# Fitting a nanobody to a Chryseobacterium helix-turn-helix regulator

The site on this helix-turn-helix transcriptional regulator from Chryseobacterium posed a mixed chemical problem. Nonpolar side chains lay among lysines and a glutamate, so a binder had to cover greasy surface without stranding charged groups away from water.

Target sequence, possibly a single domain: KMIQEKLRTLRKQKKMSQETMAKILSTDTSSYSRKENGKSKIHDDEWEKLAKALEVSVDDIKESEFSGNCSQ

Starting nanobody (VHH): QVQLVESGGGLVQAGGSLRLSCAASGFTFSSYNSRWYRQAPGKEREWVAAIFADIDITYYADSVKGRFTISRDNAKNTVYLQMNSLKPEDTAVYYCNVALMRSGGTYEAYWGQGTQVTVSA

All structures and outcomes came from comparing computed models, and none was measured. Numbering runs sequentially along each chain, without an antibody scheme. Each round was judged against the reference, the best design up to that point.

## 1. N33G+Y59F

Per the model, N33G+Y59F probably lowered affinity. The binder's Asn33, in CDR1, had hydrogen-bonded to target Glu55 and the backbone of Lys52 and Ala53, while Tyr59, in CDR2, lay against target Met16. The variant could not be placed reliably, and neither mutation could be blamed alone.

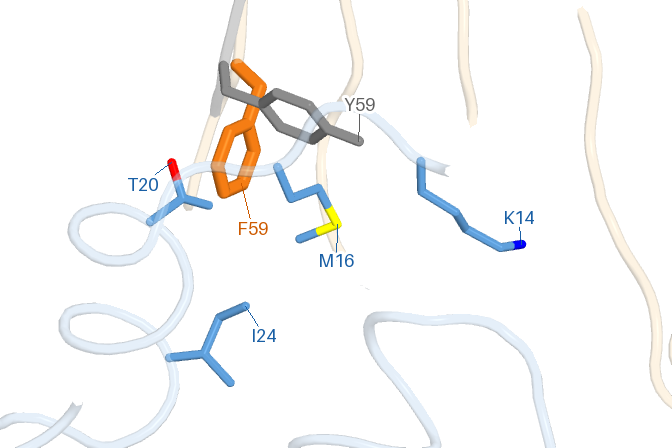
Y59F overlaid on the earlier pose, with the old side chain gray, the new one orange, and target Lys14, Met16, Thr20 and Ile24 blue. The close-ups each come from a single predicted structure, whose polar contacts are dashed; the text counts only contacts that most of the models share.

## 2. F52A

F52A was predicted to leave the binder less able to bind. Phe52, in CDR2, had covered target Met16, Thr20, Ile24 and Ala53. Alanine was probably too small for this largely nonpolar patch, though no dependable pose emerged.

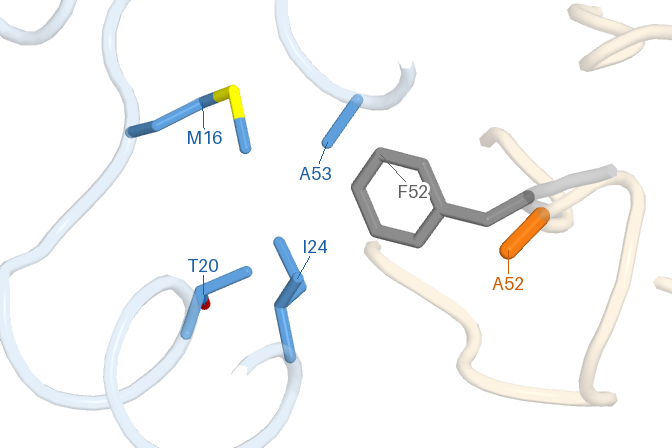
F52A overlaid on the earlier pose, beside target Met16, Thr20, Ile24 and Ala53.

## 3. N33A+F52W

The modelled grip of N33A+F52W loosened. Alanine could not supply Asn33's side-chain hydrogen bonds, and tryptophan may have crowded the patch around target Met16. With the pose uncertain, either could have been responsible.

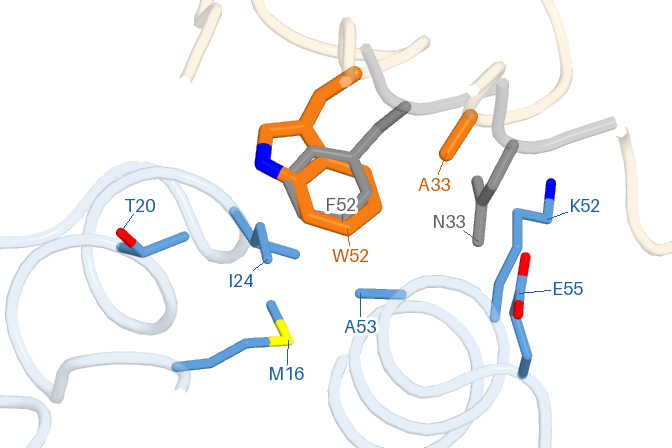
N33A+F52W with target Met16, Ile24, Ala53 and Glu55.

## 4. A99L+Y107A

After A99L+Y107A, the binder was expected to lose affinity. Both original CDR3 residues had rested against target Glu55, with Tyr107 also hydrogen-bonding to it. Added bulk or the missing tyrosine may have spoiled that fit, but the new contacts were unresolved.

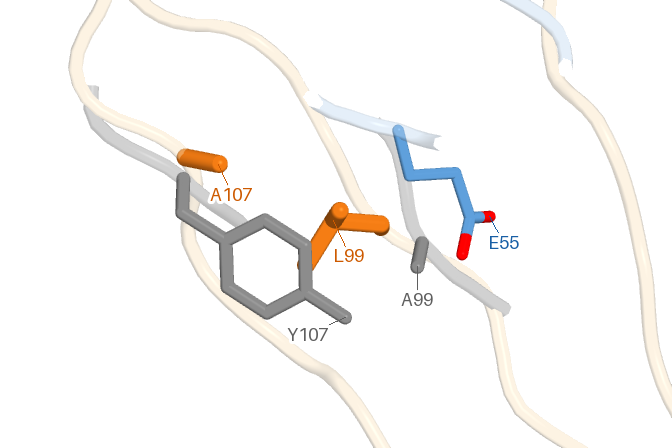
A99L+Y107A beside target Glu55.

## 5. N33S

N33S probably reduced affinity, according to the model, and yielded no trustworthy pose. Serine is polar but shorter than asparagine, so it plausibly could not bridge the target's backbone and Glu55.

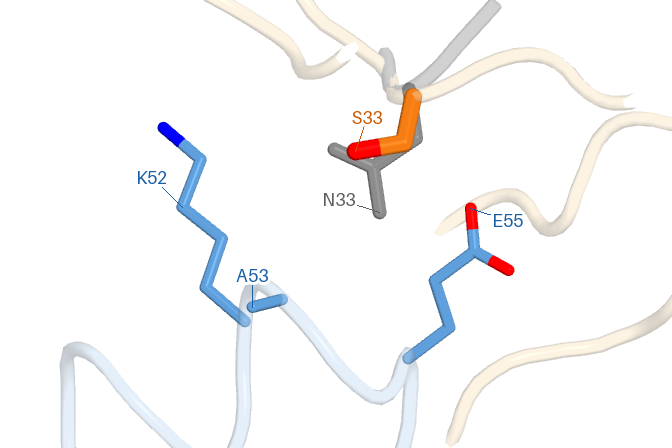
N33S with target Lys52, Ala53 and Glu55.

## 6. A53R+M101V

A53R+M101V was predicted to make a weaker binder. The binder's Ala53 (CDR2) had grazed target Lys52, and its Met101 (CDR3) had leaned on target Glu55 and Val56. Repulsion between arginine and lysine, or valine's shorter reach, might explain the loss, but the variant's placement was unclear.

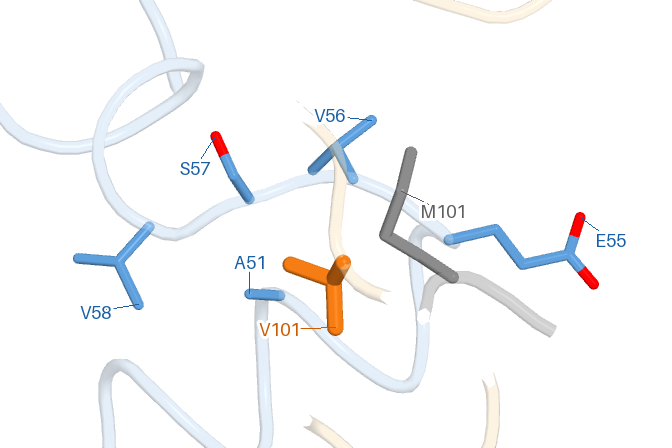
M101V with target Glu55, Val56 and their neighbours.

## 7. F52I

The computed grip of F52I tightened, and this variant replaced the starting design as the reference. Ile52 only brushed target Met16 and Ala53, where phenylalanine had packed broadly, but the binder's framework Trp47 now met target Lys15. A smaller yet still substantial nonpolar side chain may have let the surrounding surface settle closer.

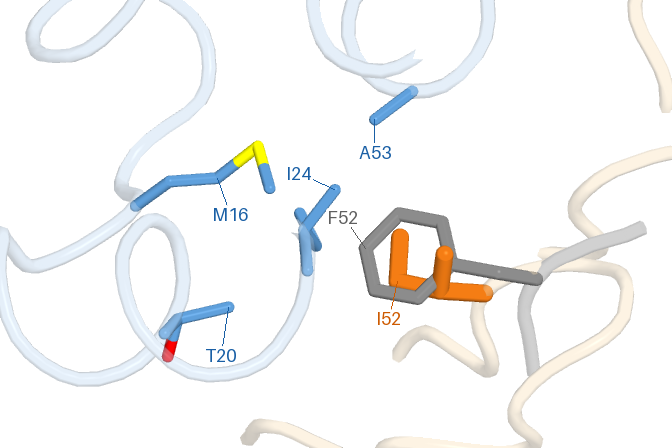
F52I with target Met16, Thr20, Ile24 and Ala53.

## 8. A53G+I57V

After A53G+I57V, the binder showed a predicted gain in affinity, and both CDR2 mutations were kept. Gly53 gave up a faint contact with target Lys52. Val57 reached target Lys23 and Ile24, whereas the reference's Ile57 had reached only Lys23. The trimmed loop may have fitted better, although the individual contributions were not separated.

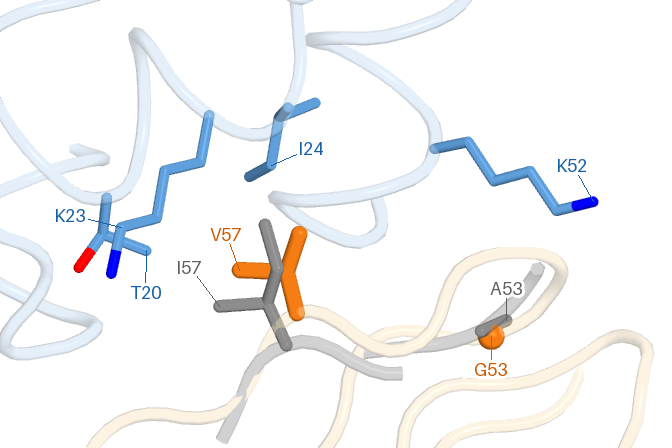
A53G+I57V with target Thr20, Lys23, Ile24 and Lys52.

## 9. S31E

Per the model, S31E probably left affinity about the same, and it was not kept. In CDR1, a glancing contact with target Lys52 became a backbone hydrogen bond. The binder's Ile52 and Met101 gained packing while its Tyr59 and Tyr107 lost some, so the changes may have cancelled.

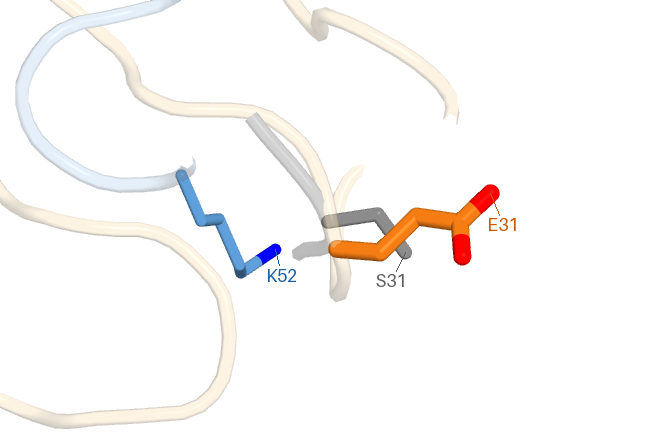
S31E beside target Lys52.

## 10. N33Y

N33Y was predicted to leave the binder far less able to bind, with no convincing pose. The ring probably could not fit where asparagine had bonded to the target's backbone and Glu55. Together with serine's result, this suggested a need for asparagine's particular size and geometry.

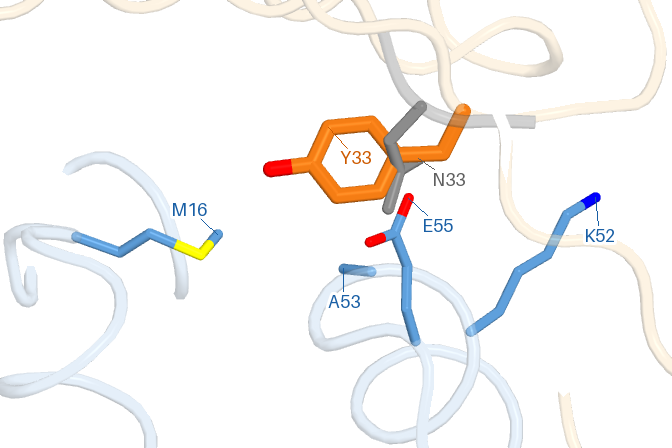
N33Y with target Met16, Lys52, Ala53 and Glu55.

## 11. I52L+M101R

The modelled grip of I52L+M101R tightened, making it the new reference. Leu52 nestled against target Met16 and Ile24, which isoleucine had only skimmed, while neither residue at binder position 101 made lasting contact. That pointed to leucine's shape without isolating it. The gain came despite losses elsewhere, including the bond from binder Asn33 to the backbone of target Lys52.

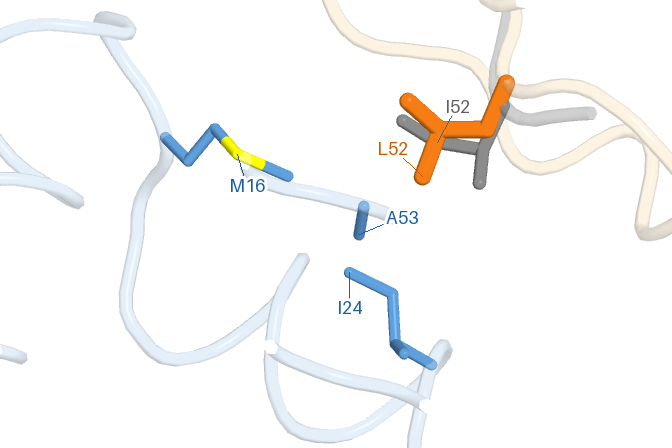
I52L with target Met16, Ile24 and Ala53.

## 12. S31E+D54G

After S31E+D54G, predicted affinity roughly matched the reference, which stayed. Asp54, in CDR2, had packed against target Lys52 and formed a salt bridge with it. Gly54 and Glu31 each merely grazed that lysine, so the contacts did not explain why losing the bridge was tolerated.

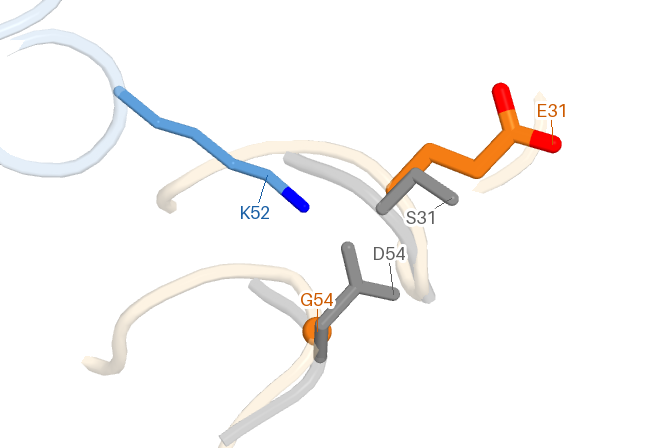
S31E+D54G beside target Lys52.

## 13. D54W+Y59S

Per the model, D54W+Y59S probably lowered affinity greatly. Trp54 lay against target Lys52 and Ala53 but offered no salt bridge. Ser59 lost tyrosine's hydrogen bond to the backbone of target Lys14 and its packing across Lys15, Met16 and Thr20. Both losses may have mattered.

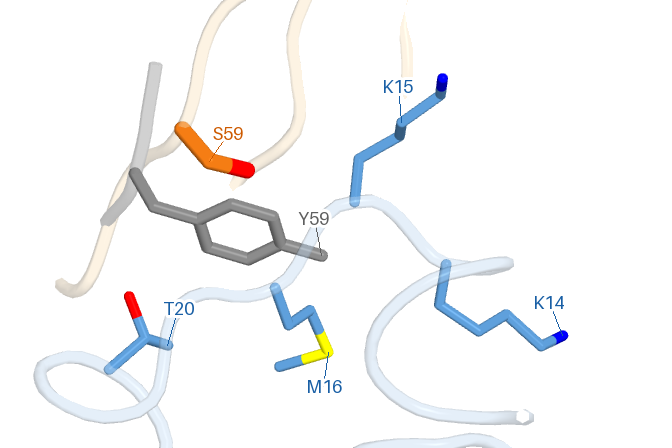
Y59S with target Lys14, Lys15, Met16 and Thr20.

## 14. R35E+L52I

R35E+L52I was predicted to make a much weaker binder. Arg35, in CDR1, had formed a salt bridge with target Glu55, despite lying near target Lys14. The pose shifted, with Glu35 hydrogen-bonding to target Ser17 and Thr20, and Ile52 meeting target Met16 and Ala53. Since isoleucine had been tolerated earlier, the charge reversal seemed the likelier main cause.

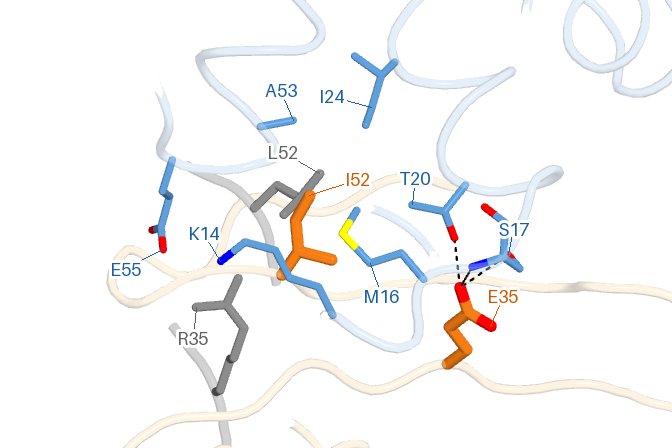
R35E+L52I with target Met16, Ser17, Thr20, Ala53 and Glu55.

## 15. L52E+Y107N

The computed grip of L52E+Y107N loosened sharply, and no reliable arrangement was found. Leu52 had covered target Met16 and Ile24, where burying a carboxylate would probably be costly. The binder also lost the ring that had rested on target Glu55, leaving the blame unassigned.

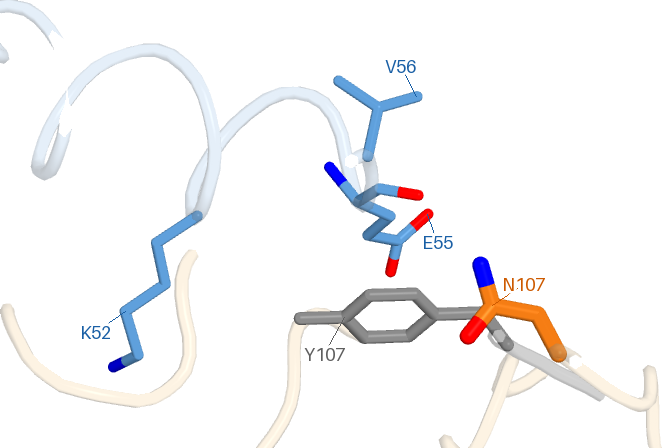
Y107N overlaid on the earlier pose, with target Lys52, Glu55 and Val56.

## 16. D54G

After D54G, the binder showed a large predicted loss in affinity. The salt bridge to target Lys52 vanished and the binder moved, leaving Gly54 faintly touching target Lys6. The same mutation had been tolerated alongside S31E in round 12, suggesting that Glu31 compensated, perhaps by keeping negative charge near target Lys52.

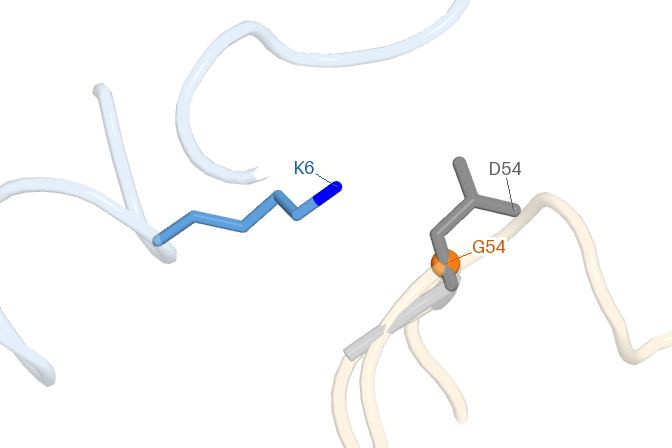
D54G near target Lys6, with the old binder overlaid on the new pose.

## The resulting design

The best design came from round 11. It carried F52L+A53G+I57V+M101R and was predicted to bind far better than the start, with moderate confidence in its interface.

Final sequence: QVQLVESGGGLVQAGGSLRLSCAASGFTFSSYNSRWYRQAPGKEREWVAAILGDIDVTYYADSVKGRFTISRDNAKNTVYLQMNSLKPEDTAVYYCNVALRRSGGTYEAYWGQGTQVTVSA

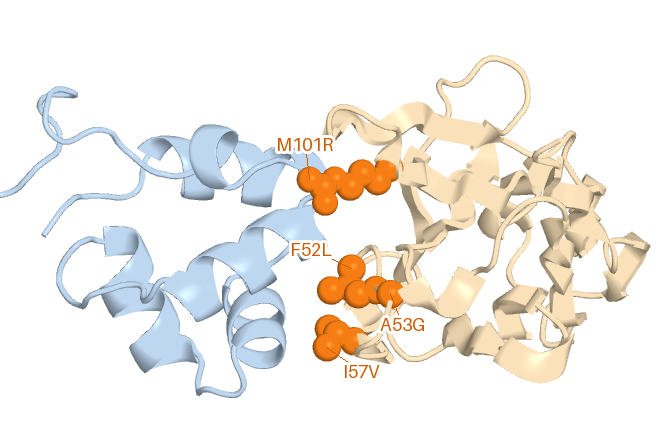
The final complex, with the target pale blue, the binder pale orange and side chains that differ from the start as orange spheres.

## What the predictions favored

On the polar side, the predictions favored binder Asn33 to link target Glu55 with the neighbouring backbone, Arg35 to pair with that glutamate, and Tyr107 to lie against it. They also favored an acid near target Lys52, supplied by binder Asp54.

On the nonpolar side, they favored a medium-sized aliphatic residue at binder position 52, such as leucine, over target Met16 and Ile24. The binder's Tyr59 and Trp47 provided aromatic cover around target Lys15, while its Ile55 and Val57 met target Ile24 and Lys23. Small residues at binder positions 53 and 57 helped as a pair.

The clearest things to avoid in the binder were replacing Asn33, shrinking position 52 to alanine, and removing Asp54 without a compensating acid. Acids at positions 35 or 52, tryptophan at 52, and small replacements for Tyr59 or Tyr107 were also disfavored, though tested only alongside other mutations.